A surface that mixes aromatic and aliphatic side chains with polar groups poses a chemical problem: a binder has to cover the greasy parts closely without leaving the polar ones short of partners. The target here was a peptidase inhibitor from Streptomyces, possibly one domain of it, and the binder was a nanobody.

Target: MNIRSNVRQRLALTAAAAAAAGGLALAPAAGAFAAPAPTQHGSVTLQRAPGNCPRGYLCVYPKPNYKGTPKKVAGNNRDLRRYGGAFSHPWSAFNNGTRCNVTVYERPNYRGGHAKLNRGTGWTYIGGNIMTIYSNKWC

Starting nanobody: QVQLVESGGGLVQVGGSLRLSCVVSGSDFDNLVVGWYRQAPGKRREMVADIFLGTYKKYAGSVKGRFTISRDNAKKTSYLQMNNVKPEDTGVYYCRLRTPPSYWGQGTQVTVSS

The two are predicted to dock like this:
Amino acid sequence: MNIRSNVRQRLALTAAAAAAAGGLALAPAAGAFAAPAPTQHGSVTLQRAPGNCPRGYLCVYPKPNYKGTPKKVAGNNRDLRRYGGAFSHPWSAFNNGTRCNVTVYERPNYRGGHAKLNRGTGWTYIGGNIMTIYSNKWC
Amino acid sequence: QVQLVESGGGLVQVGGSLRLSCVVSGSDFDNLVVGWYRQAPGKRREMVADIFLGTYKKYAGSVKGRFTISRDNAKKTSYLQMNNVKPEDTGVYYCRLRTPPSYWGQGTQVTVSS
Repeated sequence: MNIRSNVRQRLALTAAAAAAAGGLALAPAAGAFAAPAPTQHGSVTLQRAPGNCPRGYLCVYPKPNYKGTPKKVAGNNRDLRRYGGAFSHPWSAFNNGTRCNVTVYERPNYRGGHAKLNRGTGWTYIGGNIMTIYSNKWC
Repeated sequence: QVQLVESGGGLVQVGGSLRLSCVVSGSDFDNLVVGWYRQAPGKRREMVADIFLGTYKKYAGSVKGRFTISRDNAKKTSYLQMNNVKPEDTGVYYCRLRTPPSYWGQGTQVTVSS
């Protein structure tokens, strides 16, 4: 699965500026470009839902890897700011919905940056500072 | 095993452009935050840019408007496009995959000359 890169790091940078009568193309010392890494194989990988994320809920956690006490919501929510906490600084999130994917939005009323989280999957490490989840819509 | 390999560093003139690449293997790259950090001589390593899911990007104030982070999930690669470089952009640039604990590449040197 893991293809070791055969990159010899050549810091032979550089003299290119001085040399350069066109004949000195330092090709990057080719690491043979490894064959493209395979995309994920076509198997569906469902994650096991965290025990504190009930069926039918989107759960958003204050710590990575679904740790800590989540904030949990069902249905569509136009304004999650009133829940505070992990919605303002999400570290991980899991979609334990029963039917479809959930879209999360940075602003209330389904506005701003958004991302779809597939049913039965989660984000194990968001980082707390790169997004907010202030509204959500299923399907 | 997770590996991160940076490339694309080198010498660049003030006002010029350079593109750094970070190839990541052995991880769930698509669903993790990838970042670029830099360390100038005598200074602490600082955040330059982070990207999550291709949509969410965050930049240090000193590079906003000049640098662009992007990712290609099919190639498991993050890019840092550095435009209009300044002398203060000189340093070693590190790729970071944010997991607990984070994984780091070995870094690639960028030197801005006048």

All structures and outcomes below were computed by a model, and real binding may differ. Residues are numbered sequentially along each chain, not by an antibody scheme.

At the start, the nanobody's CDR1 set N31 against target W123 and V33 against target I126. In CDR2, F52 and L53 also met W123, with F52 extending over target I126, I130 and M131. Binder Y56 lay beside target H114, and K58 hydrogen-bonded to the backbone of target N129. From CDR3, R98 and P100 rested on target Y125.

The first variant, L32Q+V33L+T55L, came out ahead in the prediction. The pose shifted, and the longer L33 lay against target Y125, where valine had met I126. L55 reached target G113, while Q32 gave up leucine's faint contacts. Binder P100 gained target N65, and Y56 lost target A115. Added nonpolar contact may have helped, though no replacement could be credited alone. All three were kept.

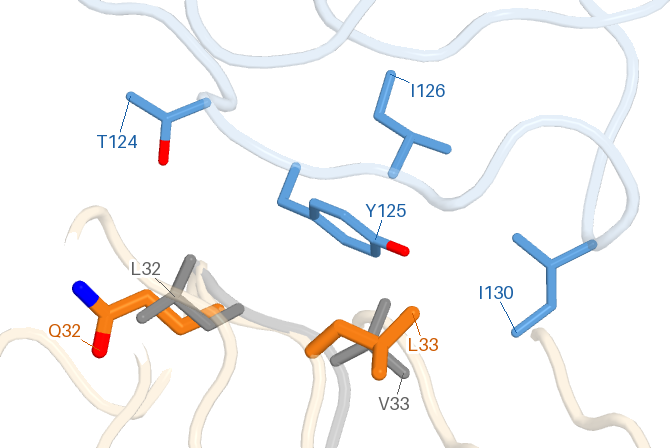
V33L and L32Q near target T124, Y125, I126 and I130, with old side chains in gray, new ones in orange and target residues in blue. Here and below, any dashes link polar atoms that lie close in one sampled model; the text follows the consensus of the predictions, so the two can differ.

With G54S+Y56F added, the nanobody was more likely to bind, by the model. Y56 had touched target E106, I130 and M131 and hydrogen-bonded to the H114 backbone. Phenylalanine lost that bond but, in a shifted pose, added close contact with target G113, H114 and A115. A snugly seated ring seemed to matter more than the hydroxyl. Position 54 had no lasting contact either way, and binder N31 slipped off target W123. Both replacements were carried forward.

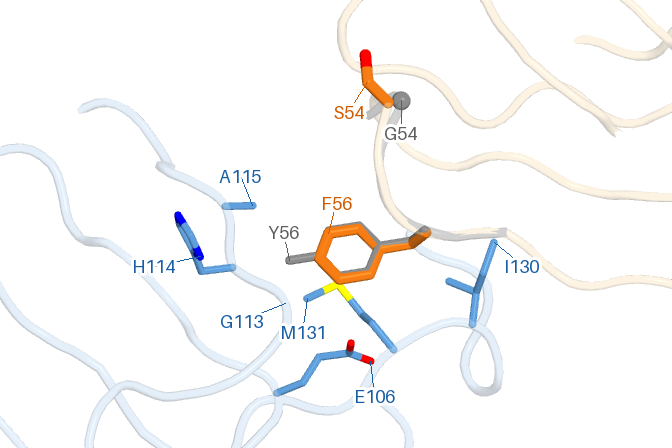
Y56F and G54S with target E106, G113, H114, A115, I130 and M131, the old binder laid onto the new pose.

D28A+T99L+Y103F came out ahead of that design in the prediction. T99 had made no stable contact, whereas L99 hydrogen-bonded to target T124. The bond used the binder's backbone, so leucine may have helped by positioning the loop. As the pose moved, binder N31 regained target W123 and P100 met target Y125. Position 28 stayed clear of the target, and F103 lost tyrosine's slight contact with target L11, A12 and L13. This became the best design so far.

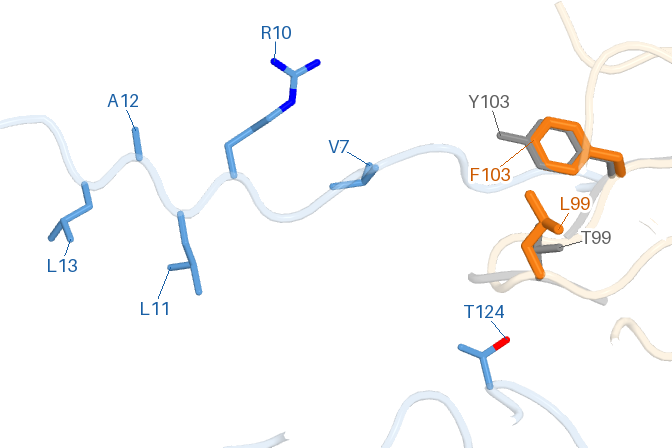
Y103F and T99L with target V7, R10, L11, A12, L13 and T124.

L33R+R98Q+L99S fell behind in the prediction and was dropped. R33 kept leucine's contact with target Y125, reached I130, and hydrogen-bonded to N129 and the I126 backbone. However, Q98 lost arginine's hydrogen bond to target Y125, S99 lost the backbone bond to T124, and binder P100 left target N65 and T124. The new polar contacts apparently did not make up for a looser CDR3.

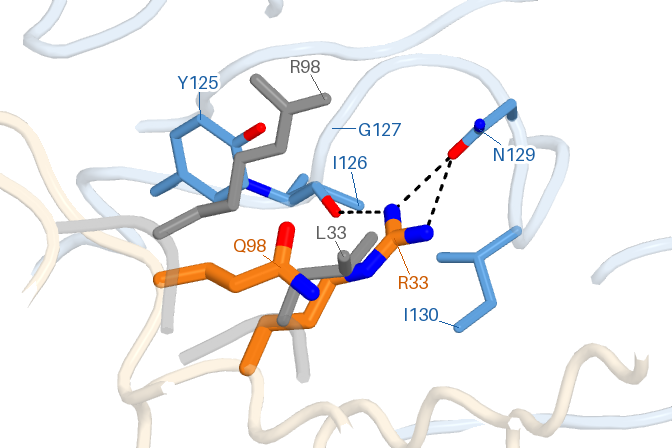
L33R and R98Q with target Y125, I126, G127, N129 and I130.

L33P+F56K+L99I made binding far less likely, by the model. No reliable pose emerged, so contacts could not explain the result. In chemical terms, lysine put a charge where F56 had covered target I130 and M131, and proline restricted the backbone where L33 had met target Y125.

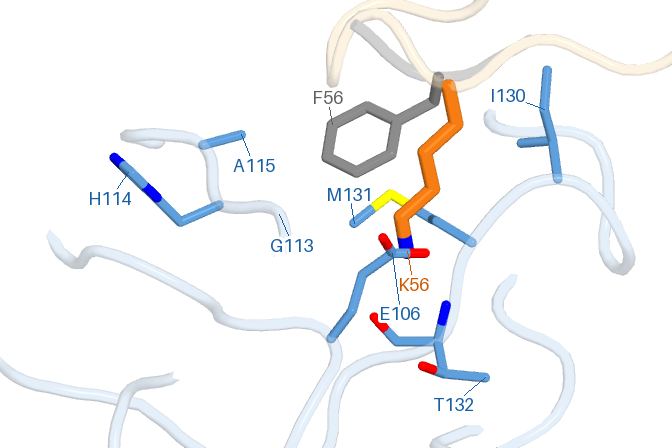
F56K with target E106, G113, H114, A115, I130, M131 and T132, the variant laid onto the earlier design's pose.

The prediction put L33I+P100Y far behind the best design so far. I33 still met target Y125 and added I126. Proline had fitted against target N65, T124 and Y125, but Y100 only grazed N65. The pose shifted, breaking the bond from binder L99 to target T124 and parting binder K58 from target N129. The losses suggest that a large ring could not substitute for compact, rigid proline.

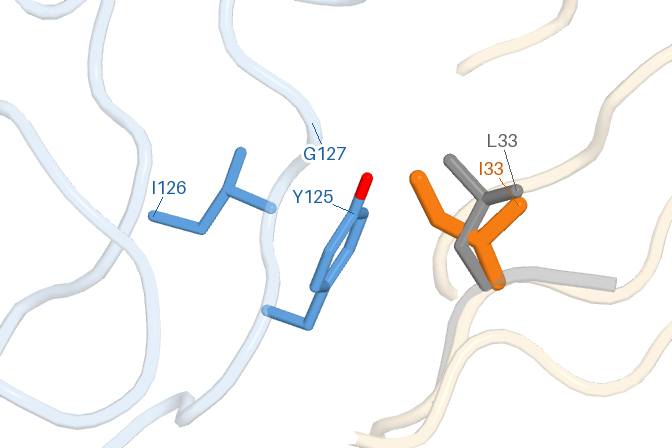
L33I with target Y125, I126 and G127, the old binder laid onto the new pose.

L53F+K58R was less likely to bind, by the model. Locally it looked harmless: F53 kept target W123 and added A115, and R58 met target N129 as lysine had. Yet binder L99 lost its bond to target T124, and P100 lost target Y125. Extra bulk in CDR2 may have been paid for in CDR3.

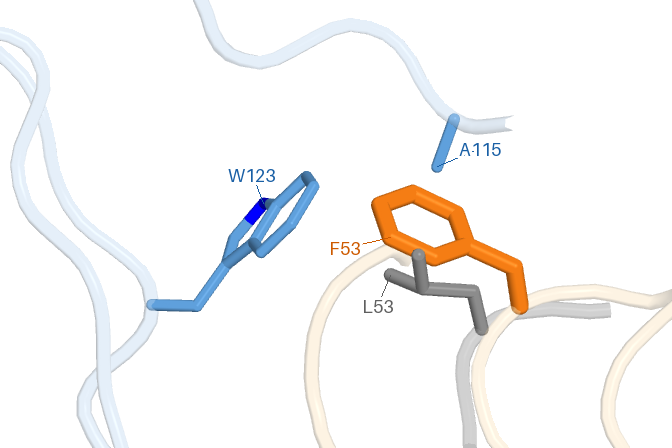
L53F with target A115 and W123.

N31S+F56M also came out behind in the prediction. The shorter S31 only brushed target W123, against which asparagine had rested. In a shifted pose, M56 held target E106, I130 and M131 but lost G113, H114 and A115. Methionine is nonpolar, but its flexible chain seemed unable to cover the patch as a flat ring did.

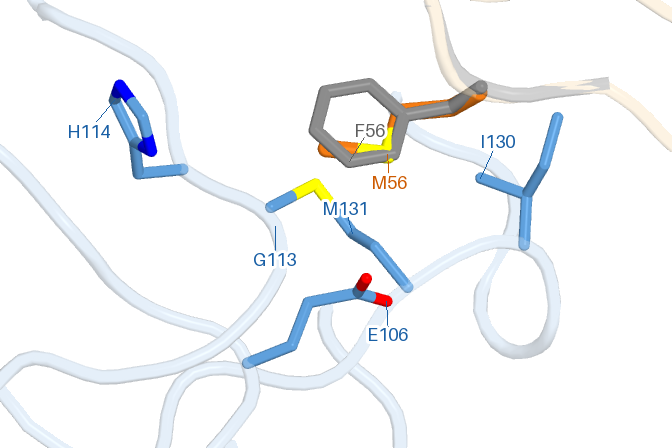
F56M with target E106, G113, H114, I130 and M131, the old binder laid onto the new pose.

Q32F+K57I finished about level in the prediction. Before and after, position 32 only skimmed target T124 and position 57 only skimmed target I130. Greasier side chains at these margins found no new contact, and neither was kept.

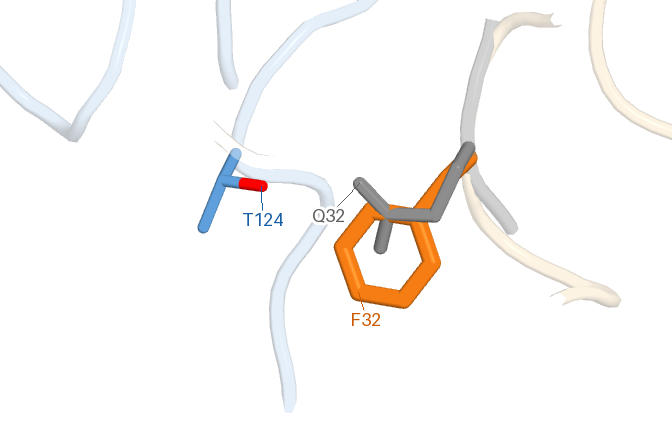
Q32F with target T124.

For Q32K+L33Y+F52I, the model judged binding far less likely. It could not place the nanobody with confidence, which left the cause open. Isoleucine removed the ring that had spanned target W123, I126, I130 and M131, while tyrosine demanded more room beside target Y125 and lysine added a charge near target T124.

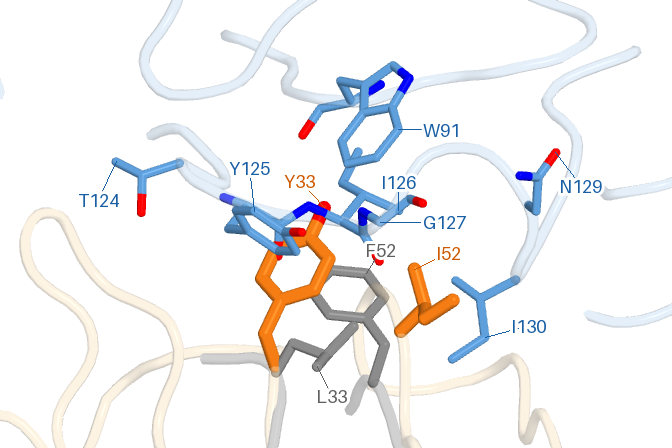
L33Y and F52I with target W91, T124, Y125, I126, G127, N129 and I130, the variant laid onto the earlier design's pose.

F52L+L55V+P100F landed far behind in the prediction. L52 retained target I126, I130 and M131 but no longer reached W123. V55, like leucine, hardly met target H114. F100 repeated the pattern of Y100, keeping only a glancing contact with target N65 as the pose moved and binder L99 lost its bond to target T124. Both CDR2 and CDR3 thus gave up contact, and either loss could have been costly.

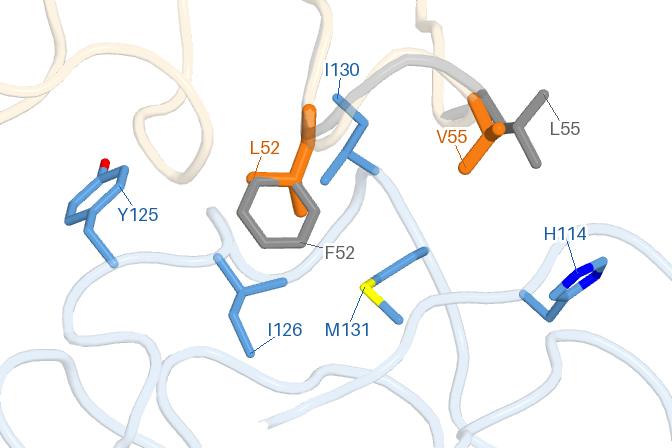
F52L and L55V with target H114, Y125, I126, I130 and M131, the old binder laid onto the new pose.

By the model, I51F+K57R+L99M was far less likely to bind. There was no trustworthy pose to inspect. Binder I51 and K57 had only grazed target I130, while L99 had supplied the backbone bond to target T124. Position 51 usually faces a nanobody's core, so a larger residue there might have distorted CDR2.

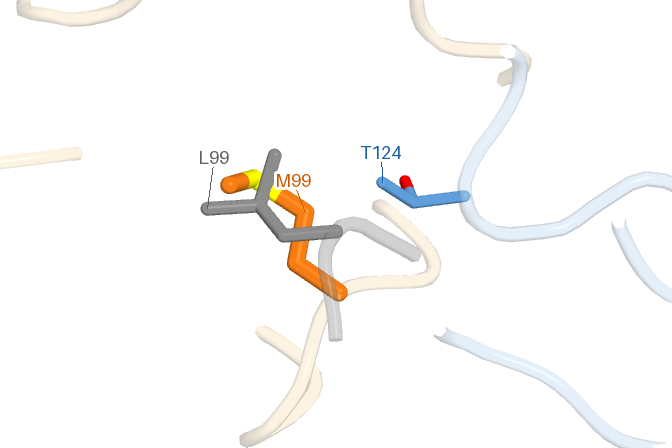
L99M with target T124, the variant laid onto the earlier design's pose.

K57T+P100G+P101G came out behind in the prediction. G100 formed a backbone hydrogen bond to target N65 but lacked proline's contacts with T124 and Y125. The pose shifted, and the bond from binder L99 to target T124 disappeared. Position 57 remained marginal and position 101 stayed off the target. Exchanging two prolines for glycines probably left CDR3 too flexible.

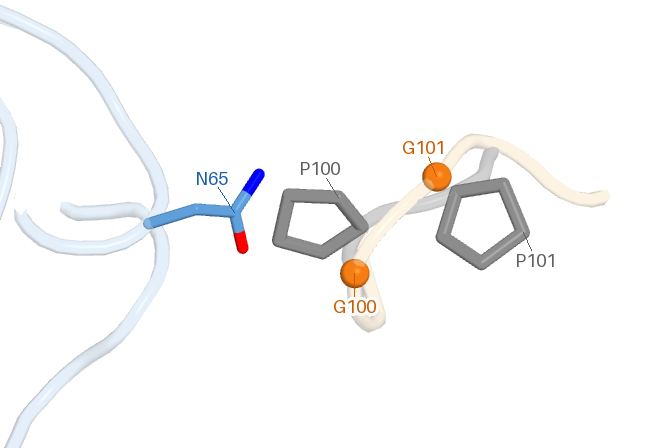
P100G and P101G with target N65, the old binder laid onto the new pose.

I51F+L55K+K57F trailed far behind in the prediction. The original residues had made only light contact with target I130 and H114, yet the model found no convincing pose. I51F had now appeared twice with this result, consistent with a structural role for isoleucine, although it was never tested alone.

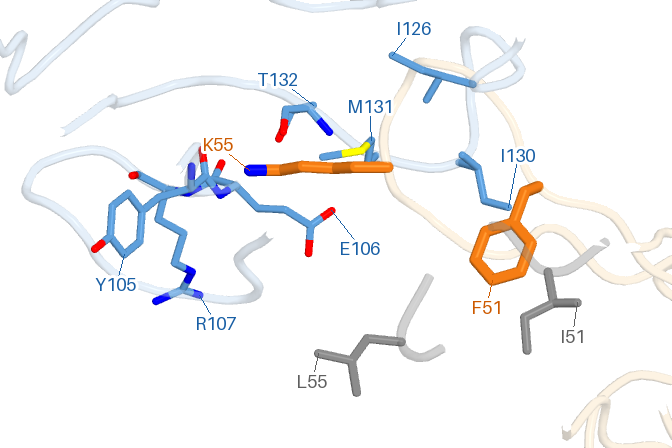
L55K and I51F with target Y105, E106, R107, I126, I130, M131 and T132, the variant laid onto the earlier design's pose.

F52K+F56H+K58W left the nanobody far less likely to bind, by the model. Its placement was too uncertain to yield contacts. Both phenylalanines that had covered target I130 and M131 became charged or polar, a plausible mismatch for that greasy surface, and a bulky ring replaced the lysine beside target N129.

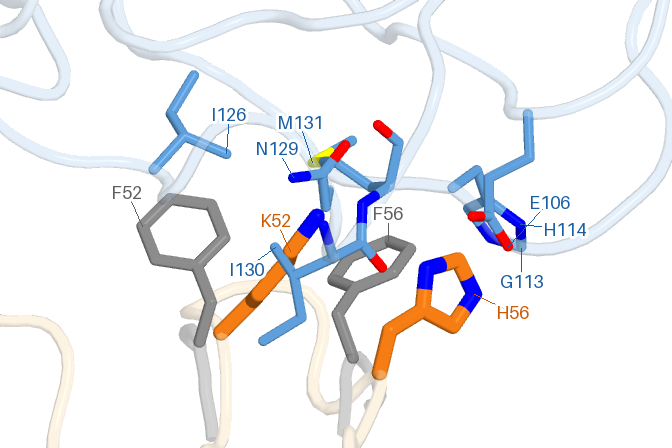
F52K and F56H with target E106, G113, H114, I126, N129, I130 and M131, the variant laid onto the earlier design's pose.

The best design overall was therefore the third variant, carrying D28A+L32Q+V33L+G54S+T55L+Y56F+T99L+Y103F. It came out far ahead of the start in the prediction, with a confidently modelled interface.

Final nanobody: QVQLVESGGGLVQVGGSLRLSCVVSGSAFDNQLVGWYRQAPGKRREMVADIFLSLFKKYAGSVKGRFTISRDNAKKTSYLQMNNVKPEDTGVYYCRLRLPPSFWGQGTQVTVSS

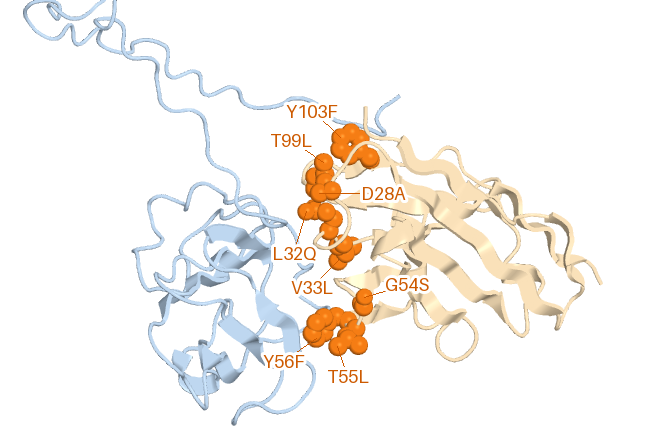
The whole final complex, with the target in pale blue, the binder in pale orange and side chains that differ from the start as orange spheres.

Because replacements always came in groups, the lessons for single positions remain inferences. The predictions favored two nonpolar rings in CDR2: F52 across target W123, I126, I130 and M131, and F56 across target E106, G113 to A115, I130 and M131. Around them, they favored binder N31 and L53 against target W123, a medium-sized aliphatic L33 against Y125, and K58 beside N129. In CDR3, they favored R98 hydrogen-bonded to target Y125, L99 with its backbone bonded to T124, and a compact P100 against N65, T124 and Y125.

Binder positions 32 and 57 tolerated nonpolar replacements without predicted gain. The model disfavored variants that put charged, polar or aliphatic side chains in place of the two rings, enlarged position 51, or exchanged P100 for an aromatic residue or glycine. It also disfavored those that gained a contact elsewhere while loosening the hold of CDR3 on target T124 and Y125.